The target was formate dehydrogenase from Gammaproteobacteria, possibly just one domain of it. Its binding site lay mostly on helices, with a few adjoining loop residues.

Target sequence: MKVSESSVEHLVKMANQIVANVPAITPEARIENAAAHMKRFWTPVMTAKLKEHASHGAGELSPEAVRAVGLV

Starting antibody Fv: VH: QVQLQESGPGLVKPSETLSVTCTVSGGSVGSIFTMWGWIRQPPGKGLEWIGSIYGSEFPDYNPSLKSRVTISVDTSKNQFSLKLSSVTAADTAVYYCARYPDYNYDYDLNSSGPPISHWGQGTLVTVSS VL: DIQMTQSPSTLSASVGDSVTITCRASQSISDDLAWYQQKPGKAPKLLIYKASTLQSGVPSRFSGSGSGTEFTLTISSLQPDDFATYYCQQYDSRPFTFGQGTKLEIK

Residues were numbered sequentially along each chain. All structures and binding changes came from computational prediction, and none was measured.

At the outset, the heavy chain supplied the packing. Its CDR-H2 lay against the target's Met14, Trp42 and Met46, CDR-H1 against Ile18 and Phe41, and CDR-H3 beside Asn33.

The first round put methionine in place of heavy Ile32, which touched the target's Gln17 and Ile18, and aspartate in place of heavy Asn104, which had no steady contact. Predicted binding was essentially unchanged, and neither swap was kept. The flexible methionine traded Ile18 for Lys13 and Met14, while the aspartate formed a salt bridge with the target's Arg40. Exposed salt bridges often barely repay the cost of shedding water.

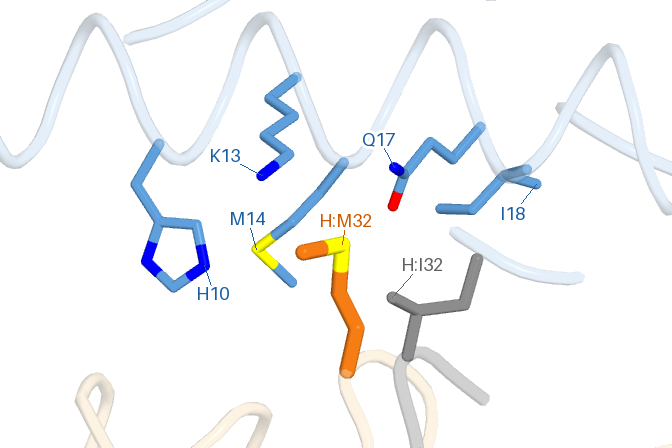
Methionine in place of heavy Ile32 near target Met14, Gln17 and Ile18, with old side chains gray, new ones orange and target residues blue. Throughout, dashed lines are the polar contacts of just the one model drawn; the discussion ignores those that don't recur across predictions.

Next came serine in place of heavy Gly55, which grazed the target's His10 and Met14, and tyrosine in place of heavy Asp108, which lacked steady contacts. Predicted affinity fell, and the pair was dropped. No reliable pose emerged, leaving the cause unknown.

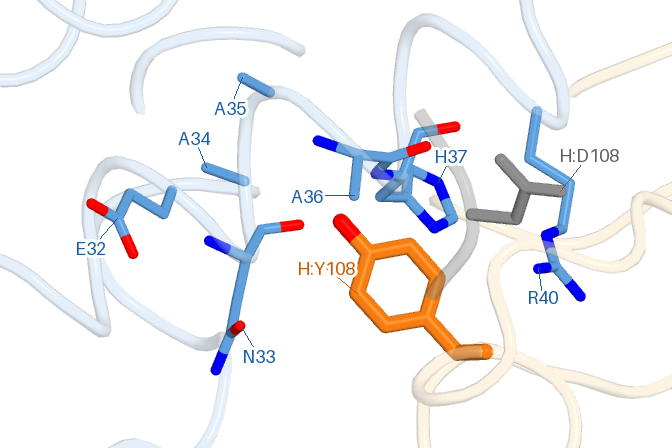
Tyrosine in place of heavy Asp108 near target Asn33 and His37, overlaid on the earlier pose.

Heavy Glu57 hydrogen-bonded to the target's Ser7 and His10, whereas heavy Tyr105 held nothing steadily. With threonine and isoleucine in their respective places, the variant scored level with the starting design, which was retained. Neither newcomer made lasting contact, suggesting that the glutamate's bonds were dispensable.

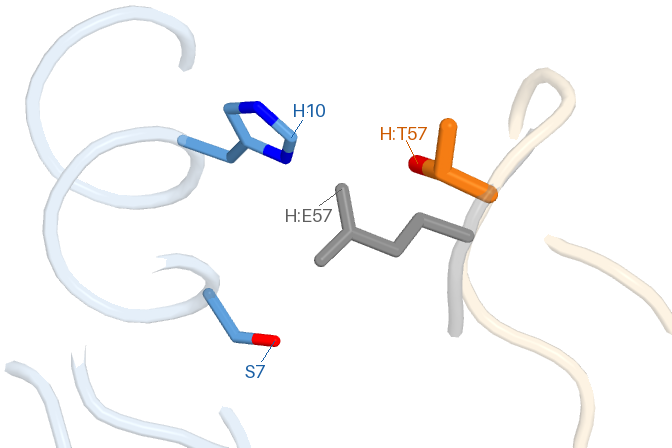
Threonine in place of heavy Glu57, with target Ser7 and His10.

The fourth round tried leucine in place of heavy Glu57 and phenylalanine in place of heavy Tyr54, which sat among the target's Met14, Phe41, Trp42 and Met46 and hydrogen-bonded to His37 and Trp42. Predicted affinity held steady, and both swaps were set aside. Leucine rested on His10, while phenylalanine lost the hydrogen bonds but kept the hydrophobic neighbors. The ring probably mattered more than its hydroxyl.

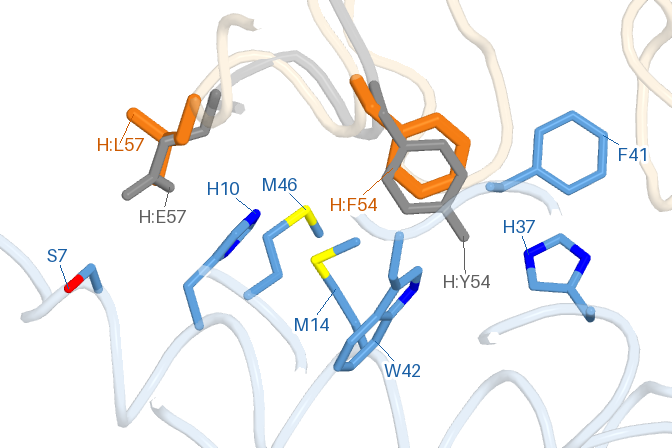
Phenylalanine in place of heavy Tyr54 and leucine in place of heavy Glu57, with target His10, Met14 and Trp42.

Heavy Tyr103 touched the target's Val22, Pro23 and His37 and bonded to the backbone of Asn33, while heavy Pro114 brushed Arg40. Phenylalanine in place of the tyrosine, with leucine in place of the proline, brought neither a predicted gain nor a loss and was not adopted. Phenylalanine retained only His37, but leucine reached Phe41, perhaps compensating.

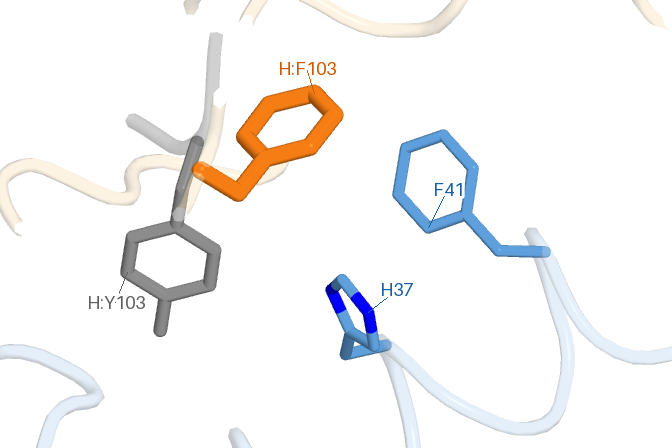
Phenylalanine in place of heavy Tyr103 near target His37 and Phe41, with the old binder overlaid on the new pose.

The sixth round placed tyrosine at heavy Ile32, beside the target's Gln17 and Ile18, and phenylalanine at heavy Met35, which leaned on Phe41. Predicted binding was weaker, so both were discarded. Two rigid rings may have crowded the site, although the pose was too uncertain to tell.

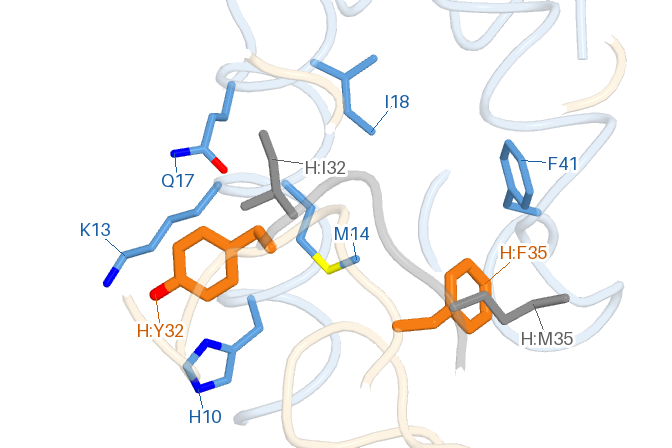
Tyrosine in place of heavy Ile32 and phenylalanine in place of heavy Met35, with target Gln17, Ile18 and Phe41.

Lysine in place of the same heavy Ile32 then accompanied glutamine in place of heavy Asp106, which had no stable partner. This variant scored below the starting design and was dropped. Its pose was also unresolved, so an unfavorable charge near the target's Lys13 remained only a possibility.

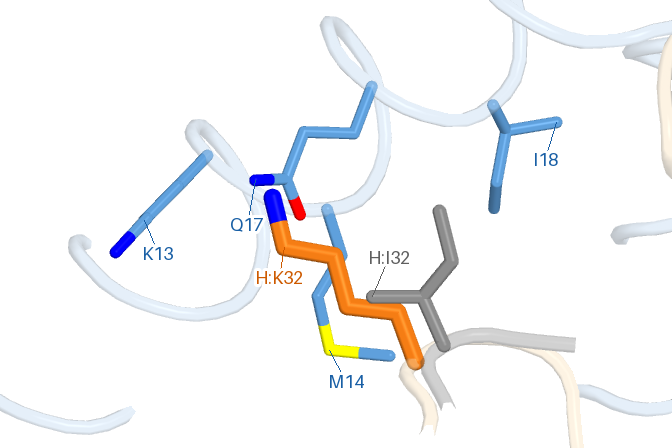
Lysine in place of heavy Ile32 near target Lys13 and Ile18, overlaid on the earlier pose.

Round eight introduced tryptophan in place of heavy Phe33, which contacted the target's Ile18, Asn21 and His37, and alanine in place of heavy Pro101, which skimmed Phe41. Predicted affinity rose sharply, making this the best design so far. Tryptophan kept the old partners and added Val22, alanine stayed peripheral, and the backbone of heavy Ile32 gained a hydrogen bond to His37. The broader ring plausibly filled the site better, though removing proline could also have relaxed CDR-H3.

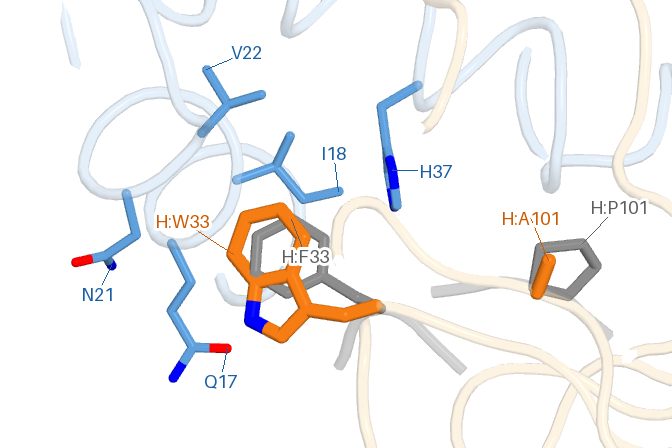
Tryptophan in place of heavy Phe33 and alanine in place of heavy Pro101, with target Ile18, Asn21, Val22 and His37.

On that background came valine in place of heavy Pro59, which lay on the target's Met1, and asparagine in place of heavy Ser112, at the fringe of Lys39 and Arg40. Predicted binding was stronger, and both swaps were carried forward. Each new residue only grazed the target, but light Arg94 acquired a hydrogen bond to the backbone of Phe41, hinting at an indirect effect.

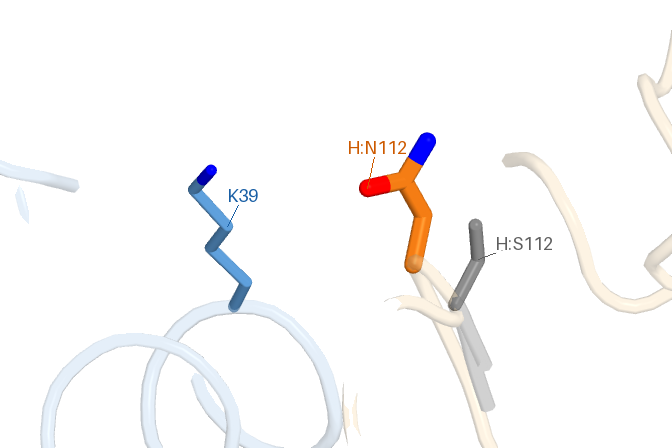
Asparagine in place of heavy Ser112, with target Lys39.

Neither heavy Gly30 nor heavy Tyr107 had a steady hold on the target. Serine and valine in their respective places produced a predicted gain, and the variant became the best design so far. Valine settled against the target's Asn33, perhaps because a compact side chain fitted more readily. Serine made no lasting contact but might have steadied its loop.

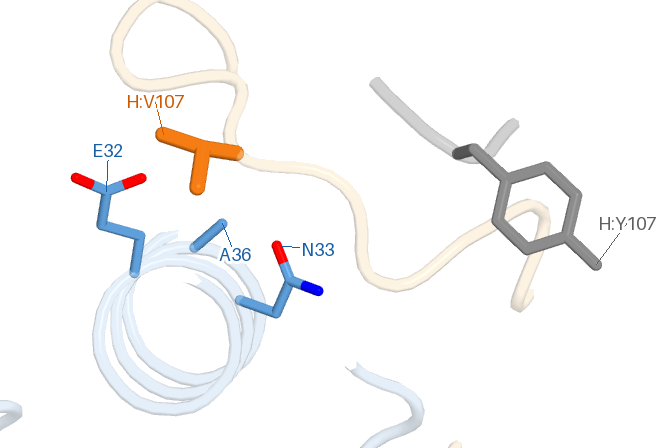
Valine in place of heavy Tyr107 near target Asn33, with the old binder overlaid on the new pose.

Round eleven restored phenylalanine in place of heavy Trp33, which spanned the target's Ile18, Asn21, Val22 and His37, and put aspartate in place of heavy Val107, beside Asn33. Predicted affinity fell, and the pair was rejected. Phenylalanine reached the same partners, but aspartate lost Asn33. A smaller ring or that lost packing may have outweighed a new salt bridge between heavy Asp102 and the target's Arg40.

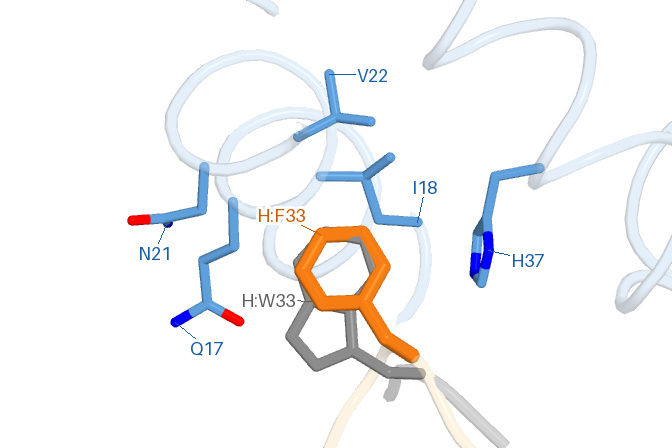
Phenylalanine in place of heavy Trp33, with target Ile18, Asn21, Val22 and His37.

Arginine in place of heavy Thr34, which brushed the target's Phe41, was paired with aspartate in place of heavy Asn112, at the edge of Lys39 and Arg40. The variant scored far below the best design so far and was abandoned. Arginine found no steady partner and aspartate remained marginal, so the contacts did not explain the drop.

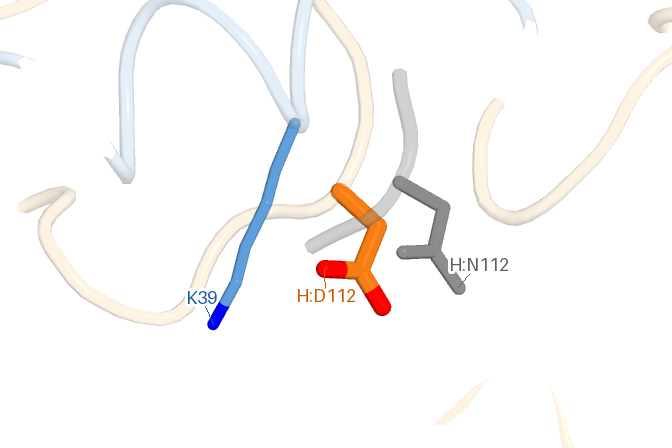
Aspartate in place of heavy Asn112, with target Lys39.

By now heavy Ile32 touched the target's Met14, Gln17 and Ile18, and light Arg94 bonded to the backbone of Arg40 and lay against Thr43. Valine in place of the isoleucine and alanine in place of the arginine gave a large predicted loss and were not kept. Valine lacked both the Ile18 contact and the backbone bond to His37, and alanine lost its hold altogether. Either shortening could have loosened the interface.

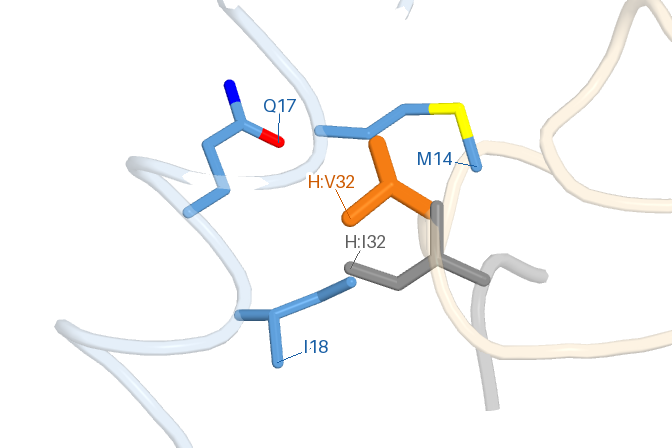
Valine in place of heavy Ile32, with target Met14, Gln17 and Ile18.

Round fourteen put valine in place of heavy Phe58, which covered the target's Ser7, His10, Leu11, Met14 and Met46, and aspartate in place of heavy Ser111, which skirted Lys39 and Arg40. Predicted binding was much weaker, and both were discarded. Valine reached only Met46. The aspartate formed a salt bridge with Arg40, apparently too little to replace the ring's broad packing.

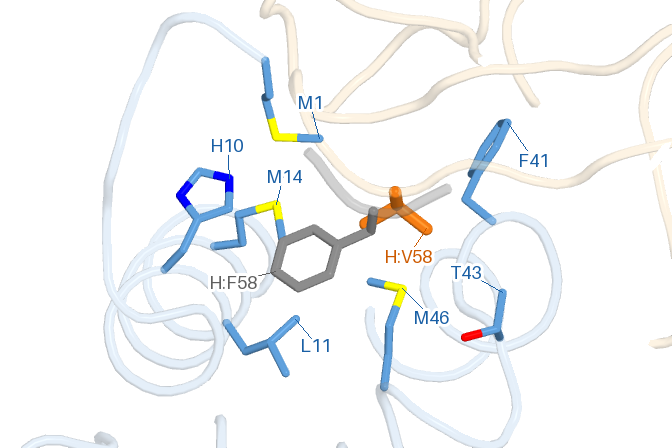
Valine in place of heavy Phe58, with target His10, Leu11, Met14 and Met46.

Leucine in place of heavy Ile32, at the target's Met14, Gln17 and Ile18, came with tyrosine in place of heavy Leu109, whose backbone bonded to Lys39. Predicted affinity fell steeply, and neither was retained. Leucine lost Ile18, tyrosine moved to Val22 and Asn33, and both positions gave up their backbone bonds. Since methionine had left Ile18 without a net penalty earlier, disturbed loop geometry seemed a likelier cause.

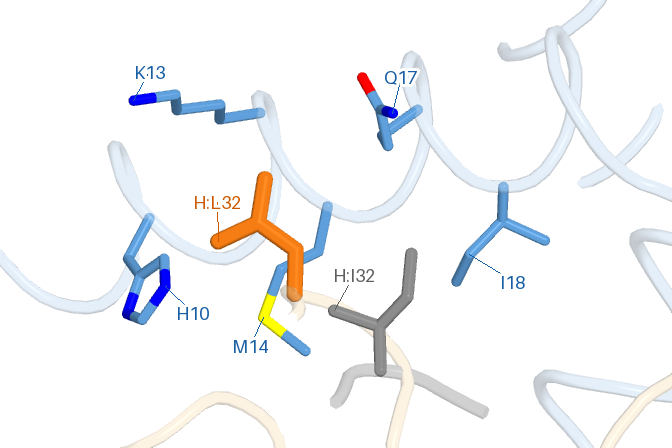
Leucine in place of heavy Ile32, with target Met14, Gln17 and Ile18.

Round sixteen tested tryptophan in place of heavy Asn112, bordering the target's Lys39 and Arg40, and asparagine in place of light Arg94, which held Arg40 and Thr43. The predicted loss was large, and the pair was dropped. No dependable pose was found, though both variants lacking this arginine had fared poorly, suggesting that its reach mattered.

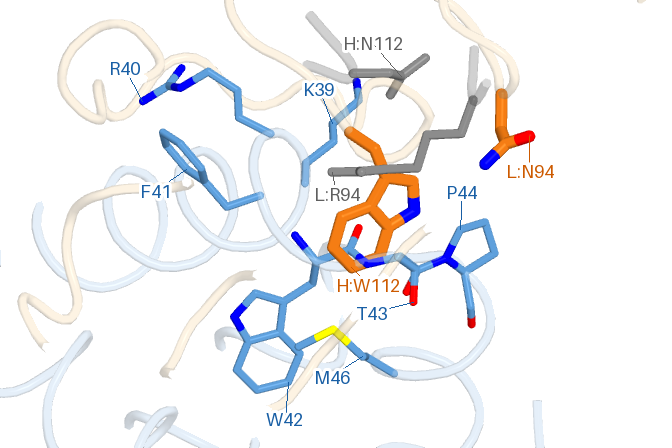
Tryptophan in place of heavy Asn112 and asparagine in place of light Arg94 near target Arg40 and Thr43, overlaid on the earlier pose.

The best design overall came from round ten and carried heavy Ser30, Trp33, Val59, Ala101, Val107 and Asn112. Its interface was confidently modelled, and its predicted binding was far stronger than the starting design's.

Final design: VH: QVQLQESGPGLVKPSETLSVTCTVSGGSVSSIWTMWGWIRQPPGKGLEWIGSIYGSEFVDYNPSLKSRVTISVDTSKNQFSLKLSSVTAADTAVYYCARYADYNYDVDLNSNGPPISHWGQGTLVTVSS VL: DIQMTQSPSTLSASVGDSVTITCRASQSISDDLAWYQQKPGKAPKLLIYKASTLQSGVPSRFSGSGSGTEFTLTISSLQPDDFATYYCQQYDSRPFTFGQGTKLEIK

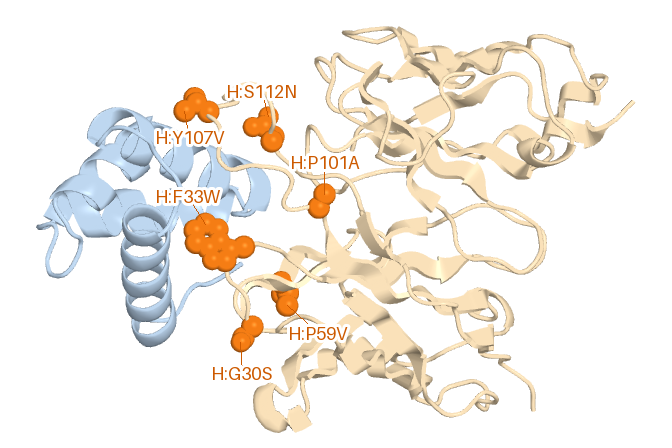
The final complex, with the target pale blue, the binder pale orange and the changed side chains as orange spheres.

Because every swap had a companion, individual preferences remained inferences. The predictions favored broad aromatic packing: tryptophan at heavy 33 against the target's Ile18, Val22 and His37, a ring at heavy 54 beside Phe41 and Trp42, and phenylalanine at heavy 58 over Leu11, Met14 and Met46. Around these, they favored isoleucine at heavy 32, compact valine at heavy 107, arginine at light 94, and intact backbone bonds to the target's His37, Lys39 and Arg40. Heavy 57 was tolerant. They argued against shrinking the main packing residues, adding bulk or charge at heavy 32, 34 and 35, or relying on salt bridges to Arg40, which never accompanied a predicted gain.